The target is glutaredoxin from Georgenia.

Target sequence: MTTRITIVTTPVCHFQEEVRQTLDALARDYPLEVREVALDSREGHALVNAHRPAMMPLVLVDDVYLSEGPLARRSLEGLLLARHEAVPAGR

Starting binder sequence: SRALERLLREVKDPELRELILEVARELSGVKKSEVDPNDSQEVFRIVKRARKRYEERYGSERVERLLSNHGINFEITGALVELLKEVLRRQQ

A model of the two together, with the target as the first chain:
């Protein structure tokens, strides 16, 4: 089961590279599908208007808000572990 | 910090300038025993909390409208994050 991650980005962002690195690291251990949405797009504007983050990047997991600005690995990994345990072939 | 000084040269609205300066003054009092400047999550959380508190206190319609501009909103947060990191690093 693949978890869909949406990251809304800008050209310049304080935490963006750190978040990408965290997502890349987790993708090695979990089936993630990461898509980037530019703020300067129709979908980007809609997402930012809906969630009103104070900082970029905005991260959604299966269309549910997870974080803005820096991403705690623990927050996402906890969610992924719960999904993995729900997989029919899992433990 | 240079980012904060640059921001304030561009922000002309006196009410928004005062809000930014009050948050900056609050952040300048944060001690290194409270947060590691390299802990991005904690630095951001402190800045966000301080912004929320002062915005609730000064929540005029004009300020809210100005902050609905995502660019200026993110620039304010970014400048305040850099300020807090600088404040904490000076204490080490």
């Amino acid at each position: 089961m693949t978890t869909r991650i949406t990251i809304v980005t800008t050209p310049v962002c304080h935490f963006q590279e750190e978040v990408r690195q965290t997502l890349d690291a987790l993708a090695r251990d979990y089936p993630l599908e990461v898509r980037e949405v530019a703020l300067d797009s129709r979908e980007g504007h809609a997402l930012v208007n809906a969630h009103r983050p104070a900082m970029m990047p905005l991260v959604l997991v299966d269309d549910v808000y997870l974080s803005e600005g820096p991403l705690a690995r623990r927050s996402l990994e906890g969610l992924l572990l719960a999904r993995h345990e729900a997989v029919p072939a899992g433990r | 910090s240079r980012a904060l000084e640059r921001l304030l040269r561009e922000v002309k609205d006196p009410e928004l300038r005062e809000l930014i300066l009050e948050v900056a003054r609050e952040l300048s009092g944060v001690k290194k025993s409270e947060v590691d400047p390299n802990d991005s999550q904690e630095v951001f959380r402190i800045v966000k909390r301080a912004r929320k508190r002062y915005e609730e206190r000064y929540g005029s319609e004009r300020v809210e409208r100005l902050l609905s501009n995502h660019g200026i909103n993110f620039e304010i947060t970014g400048a305040l994050v850099e300020l807090l990191k600088e404040v904490l690093r000076r204490q080490q």

Nothing here was tested in the lab: all structures and all effects on binding are computed predictions.

## Mutant 1

How does F74->Y, in the binder's helix 5, compare with the starting design?

Prediction: It is predicted to bind far worse. F74 rests against target P53, A54, M55 and M56, whereas the tyrosine mutant finds no reliable pose. This largely nonpolar patch probably accommodates the added hydroxyl poorly. The starting design remains the running best.

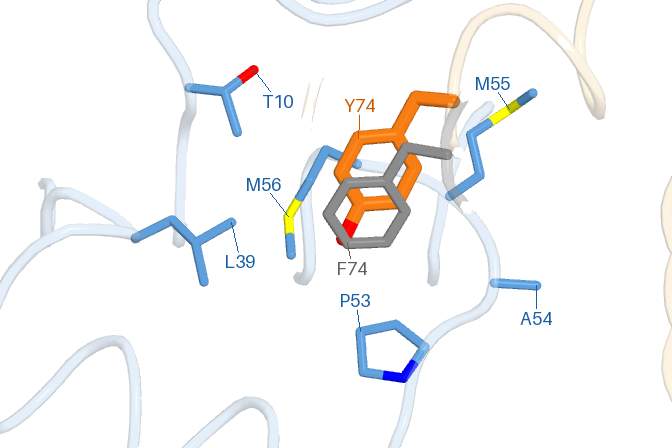
F74->Y near target P53, A54, M55 and M56, with the old side chain gray, the new one orange and target residues blue. Throughout, dashed lines are the polar contacts of just the one model drawn; the description keeps to bonds found in a majority of the models.

## Mutant 2

What does G78->F, one turn along helix 5, do?

Prediction: The swap is predicted to strengthen binding greatly. Glycine only grazes target H14 and M55, while phenylalanine packs against both and F15, probably filling empty space. Elsewhere, binder D39 gains a salt bridge to target R74, and binder H70 loses target V48 and N49. This becomes the running best.

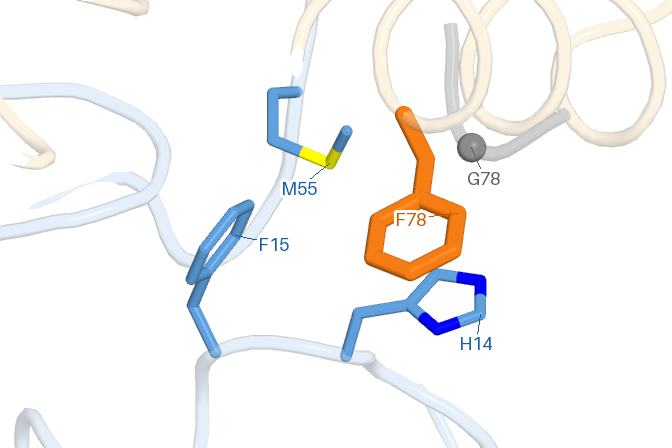
G78->F beside target H14, F15 and M55.

## Mutant 3

How does Q41->L, in binder helix 3, fare?

Prediction: Predicted binding is sharply reduced, so Q41 stays. Glutamine packs against target L71 and A72 and hydrogen-bonds to S75 and the A72 backbone. Leucine cannot make those bonds and only brushes target P70 and A72. The salt bridge from binder D39 also disappears.

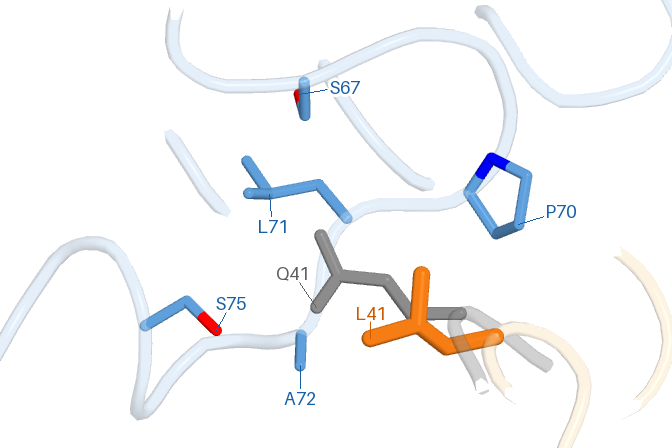
Q41->L near target P70, L71, A72 and S75.

## Mutant 4

What follows from combining N73->R, E75->Y and F78->S in binder helix 5?

Prediction: The mutant underperforms badly in silico and is dropped. In the running best, N73 skims target P53 and A54, E75 hydrogen-bonds to target H14, and F78 covers target H14, F15 and M55. No dependable pose emerges after the swaps. Losing the ring is a plausible cause, but the three effects cannot be separated.

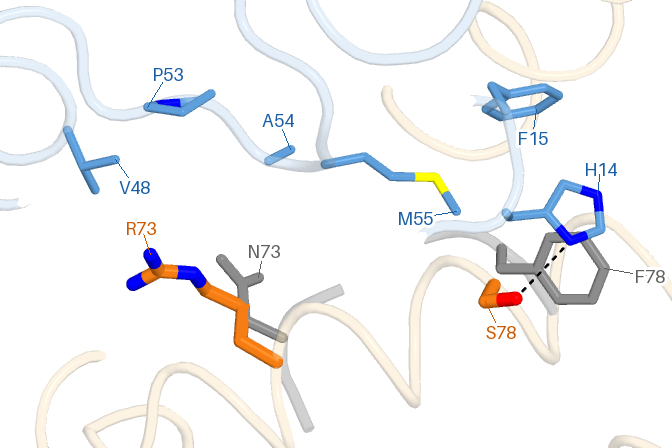
F78->S and N73->R, with target H14, F15, P53, A54 and M55.

## Mutant 5

What is the effect of V81->F, farther along binder helix 5?

Prediction: Predicted binding is improved. Valine hardly reaches target F15, whereas phenylalanine packs against it, suggesting that the larger ring bridges a gap to this aromatic neighbor. The running best now carries F78 and F81.

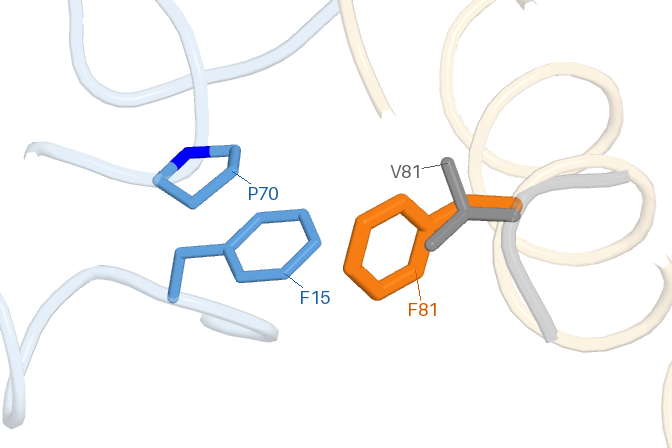
V81->F with target F15 and P70.

## Mutant 6

How does the binder respond to K48->L in helix 3 with F74->V and F78->L in helix 5?

Prediction: These swaps are predicted to weaken binding severely, and none is kept. Beforehand, K48 forms a salt bridge with target E68, F74 lies on target A54, M55 and M56, and F78 on target H14 and F15. The mutant cannot be placed with confidence. Shrinking both rings may remove too much packing, though no swap is tested alone here.

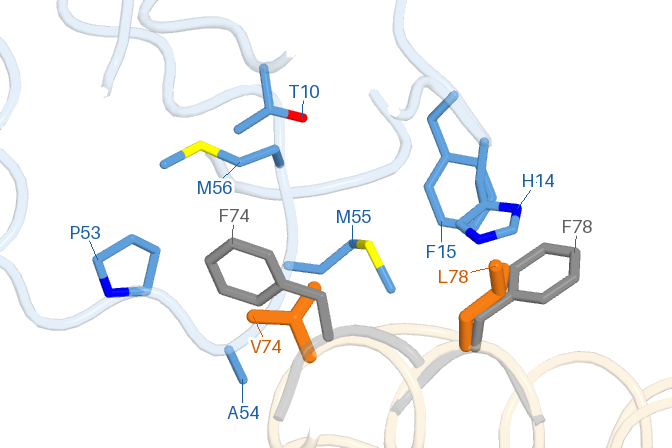
F74->V and F78->L, laid onto the earlier design's pose, near target H14, F15, A54, M55 and M56.

## Mutant 7

With F81 in place, what does the binder swap F78->G do?

Prediction: It is predicted to bind worse, so F78 is retained. Packing against target H14 and F15 gives way to a faint touch on M55, and binder E75 loses its hydrogen bond to target H14. The ring at 81 apparently cannot fully replace the one at 78.

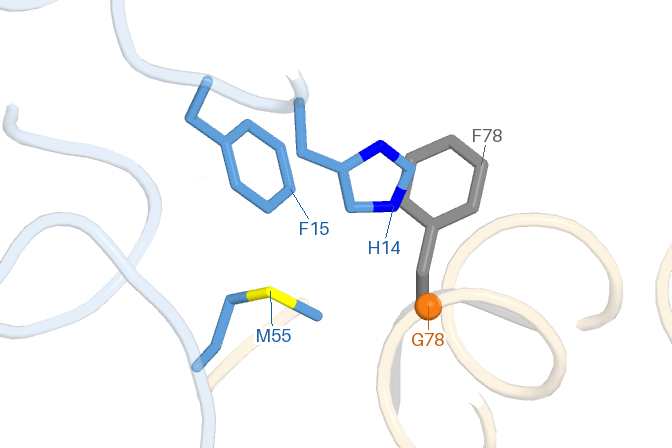
F78->G beside target H14, F15 and M55.

## Mutant 8

Does S40->K, in binder helix 3, make a difference?

Prediction: Predicted binding is essentially unchanged. Both side chains contact target P70, and lysine adds a salt bridge to target E18, while binder E64 gains one to target R52. Such charge pairs may barely repay the cost of shedding water. The running best keeps S40.

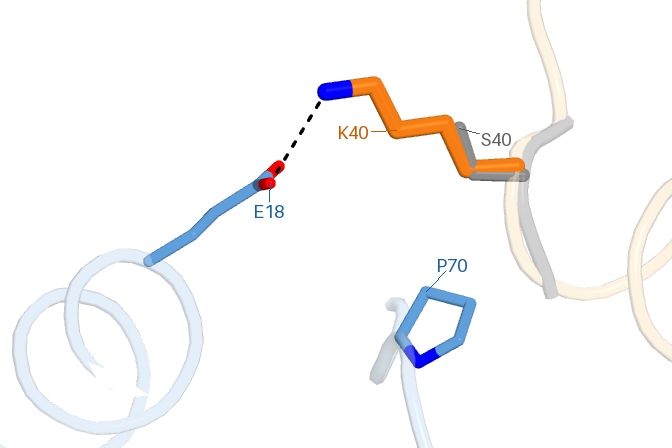
S40->K with target E18 and P70.

## Mutant 9

What happens with Q41->R in binder helix 3?

Prediction: Arginine underperforms glutamine in silico and is not adopted. It packs against target L71 and A72 but lacks the hydrogen bonds to S75 and the A72 backbone, and contacts gained elsewhere do not compensate. Polarity alone seems insufficient, with glutamine's length and amide geometry probably mattering too.

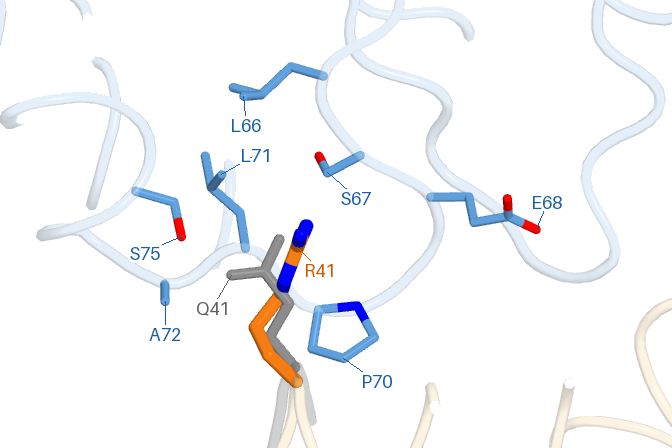
Q41->R near target L71, A72 and S75.

## Mutant 10

How does Q41->L fare now that the binder carries F81?

Prediction: The swap is again predicted to weaken binding, though less severely. Leucine packs against target A72 but gives up the hydrogen bonds to its backbone and to S75. Seeing the loss in both backgrounds supports a role for those bonds. Q41 stays.

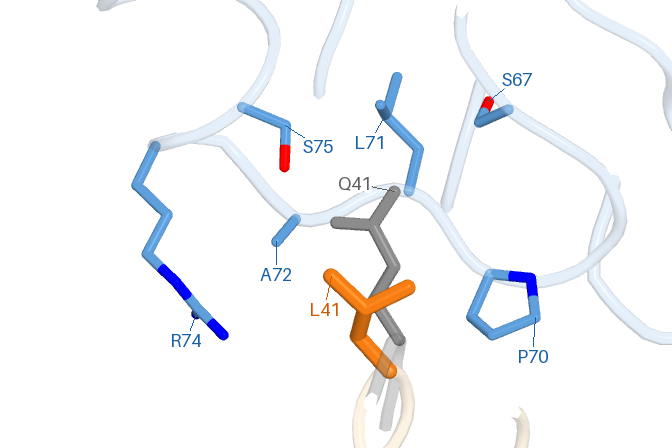
Q41->L beside target A72 and S75.

## Mutant 11

What comes of F44->L and K48->R in binder helix 3, together with H70->Y in helix 5?

Prediction: Predicted binding is reduced, leaving the running best as it was. L44 keeps target M55 and E68 but loses P70. R48 preserves the salt bridge to target E68 and adds a hydrogen bond to the target R52 backbone, while Y70 reaches target V48 as well as L39. Binder D39 and Q41 lose their holds on target R74 and A72, respectively. These losses may outweigh the gains, but no single swap can be blamed.

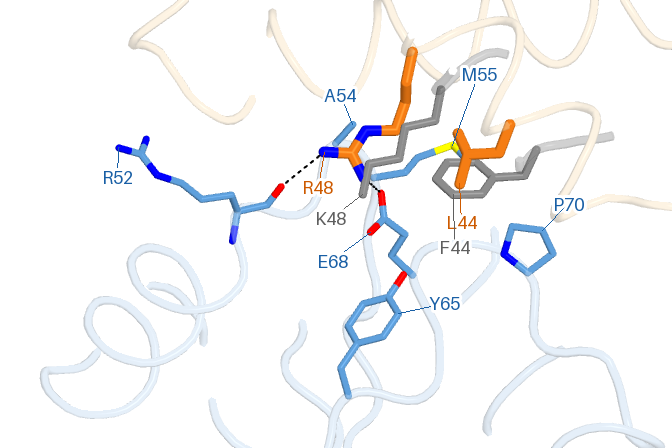
K48->R and F44->L among target R52, A54, M55, E68 and P70.

## Mutant 12

What does H70->M, in binder helix 5, do on its own?

Prediction: The mutant is predicted to bind worse and is set aside. Histidine contacts target L39, and methionine contacts both L39 and V48. With packing added and none lost, the contacts do not explain the result.

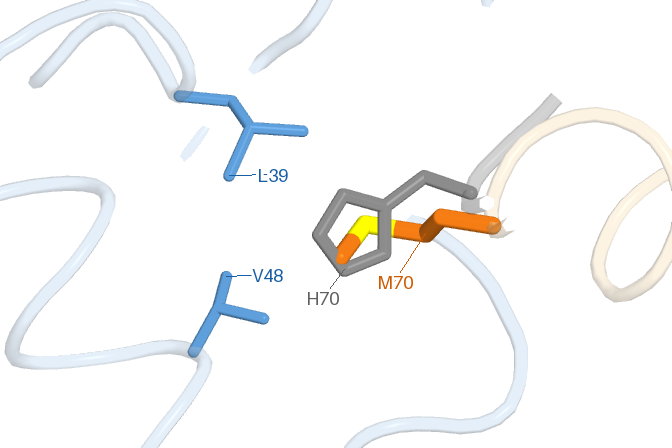
H70->M next to target L39 and V48.

## Mutant 13

How do the binder swaps Q41->W, F74->M and F78->V perform together?

Prediction: They underperform the running best by a wide margin in silico and are discarded. W41 packs against target A72 and R74 without glutamine's hydrogen bonds. M74 loses target M55, and V78 loses target F15. Polar anchoring and nonpolar packing are reduced together, so the share of each is unknown.

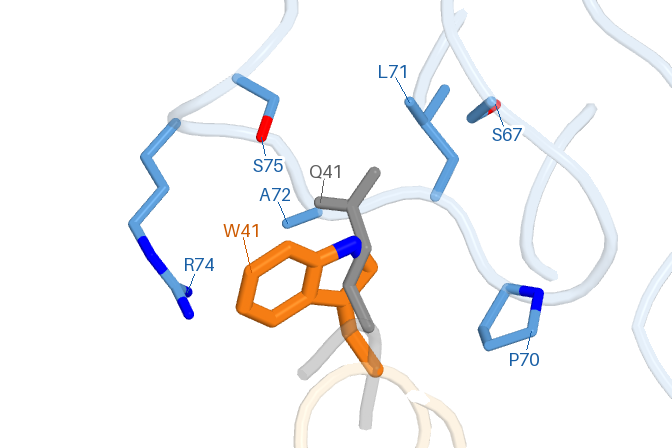
Q41->W near target A72, R74 and S75.

## Mutant 14

What is the outcome of F78->Y in binder helix 5?

Prediction: Predicted binding stays about level, and F78 is kept. Tyrosine preserves the packing against target H14 and F15 and also reaches M55. Unlike binder position 74, this site appears to have room for a hydroxyl on the ring.

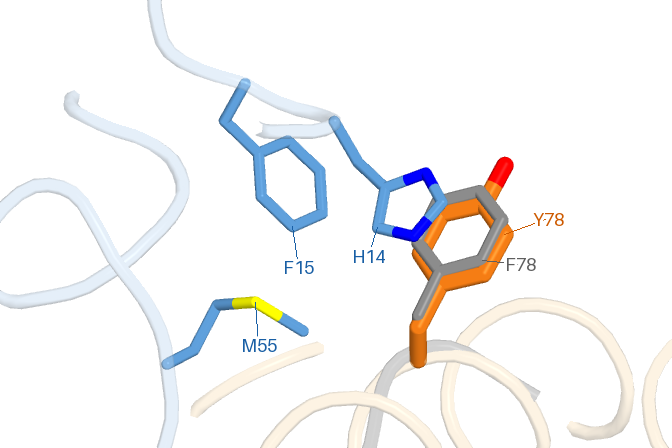
F78->Y with target H14, F15 and M55.

## Mutant 15

How does the binder take to Q41->F in helix 3?

Prediction: This mutant underperforms in silico and is not carried forward. The binder adopts a different pose, with F41 against target L39, A54, M55 and M56, in place of glutamine's bonds to target A72 and S75. The ring may be drawn to the nonpolar patch that binder F74 normally occupies.

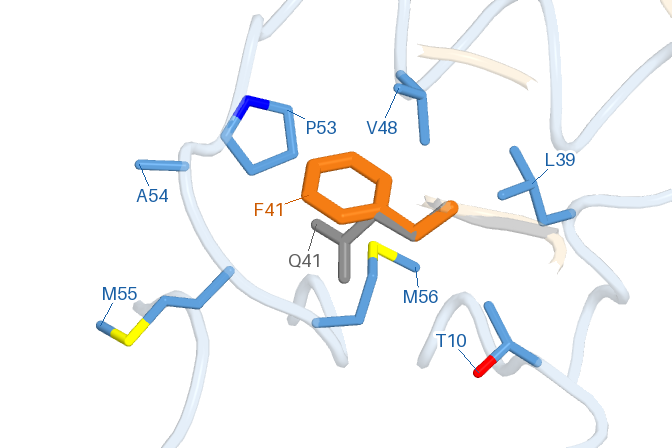
Q41->F, with the old binder laid onto the new pose, near target L39, A54, M55 and M56.

## Mutant 16

What results from F74->L, F78->R and F81->L, all in binder helix 5?

Prediction: The mutant is predicted to bind much worse, and the running best stands. The three rings had covered target H14, F15, A54, M55 and M56, and without them no convincing pose is found. Both lost bulk and a charge introduced beside nonpolar residues could contribute.

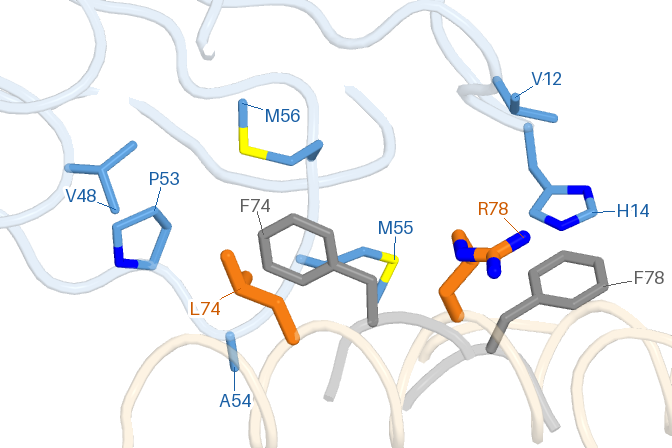
F74->L and F78->R near target H14, A54, M55 and M56.

## Mutant 17

What does the binder swap F74->L do alone?

Prediction: Predicted binding is greatly reduced, so F74 stays. Leucine still contacts target A54, M55 and M56, but binder Q41 loses its hydrogen bonds and D39 its salt bridge, while binder H70 and N73 gain contacts. Phenylalanine's exact shape may seat the binder so that helix 3 also engages. That would fit tyrosine's poor showing here too.

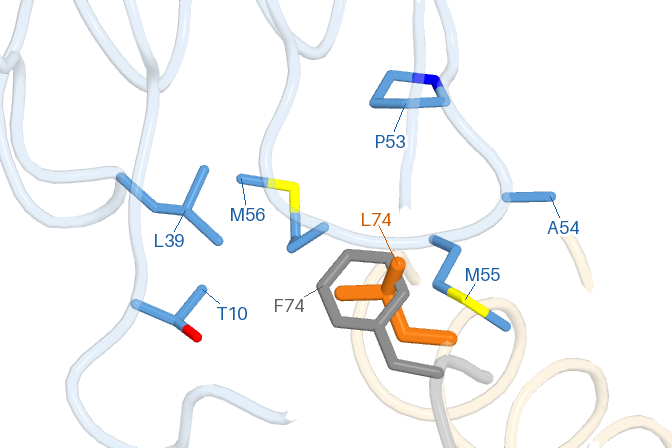
F74->L against target A54, M55 and M56.

## Mutant 18

How do R45->E and K48->L in binder helix 3 fare alongside H70->R in helix 5?

Prediction: The mutant outperforms the running best in silico and replaces it. R45 only grazed target S75, and E45 has no lasting target contact. L48 still packs against target E68 but loses the salt bridge and contact with target A54. R70 lies against target V48, where histidine met L39. Binder Q41 gains target P70, while binder E75 loses its hydrogen bond to target H14. The contacts do not clearly explain the gain, which belongs to the swaps as a set.

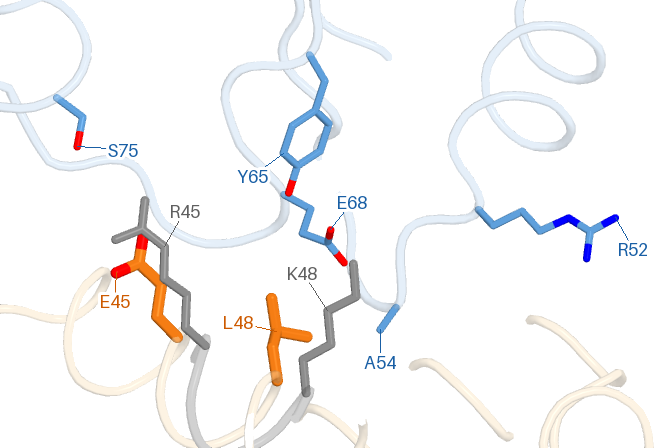
K48->L and R45->E with target A54, E68 and S75.

## Mutant 19

What does F81->L do in binder helix 5?

Prediction: Leucine is predicted to weaken binding, so F81 remains. Both side chains pack against target F15. Since valine also trails phenylalanine here, a broad aromatic face probably suits that ring better than a smaller aliphatic group.

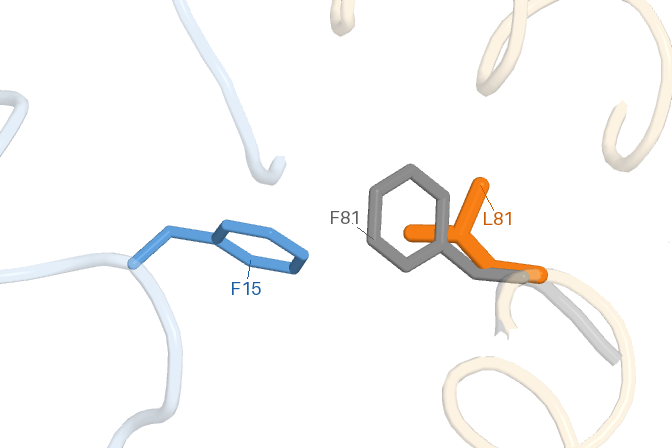
F81->L beside target F15.

## What the target wants

The best design overall is mutant 18, which carries R45->E, K48->L, H70->R, G78->F and V81->F. It is predicted to bind far better than the starting design, with a confidently modelled interface.

Final binder sequence: SRALERLLREVKDPELRELILEVARELSGVKKSEVDPNDSQEVFEIVLRARKRYEERYGSERVERLLSNRGINFEITFALFELLKEVLRRQQ

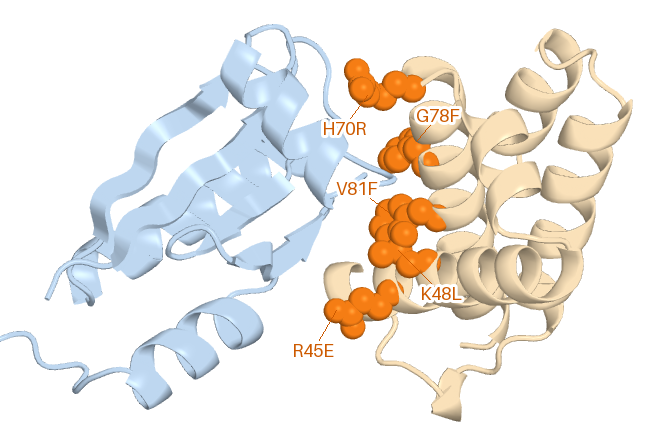
The whole final complex, with the target pale blue, the binder pale orange and side chains that differ from the start as orange spheres.

The predictions favor a row of aromatic side chains on binder helix 5. Position 74 wants phenylalanine against target A54, M55 and M56. Position 78 takes phenylalanine or tyrosine against target H14 and F15, and position 81 prefers phenylalanine against target F15. Binder T77 adds a hydrogen bond to the target A54 backbone, though it is never varied.

On helix 3, the predictions favor glutamine at 41, hydrogen-bonded to target S75 and the A72 backbone. Binder F44 packs against target M55, E68 and P70, but is never swapped alone. Binder E45, L48 and R70 are supported only as a group, in which the salt bridge to target E68 is dispensable. Binder D39 and E64 pair with target R74 and R52, respectively, although their individual value is untested.

The predictions argue against shrinking the helix 5 rings, or placing tyrosine at binder position 74, methionine at 70, or leucine, arginine or phenylalanine at 41. Close aromatic fit and well-placed hydrogen bonds appear to matter more than simply adding contacts.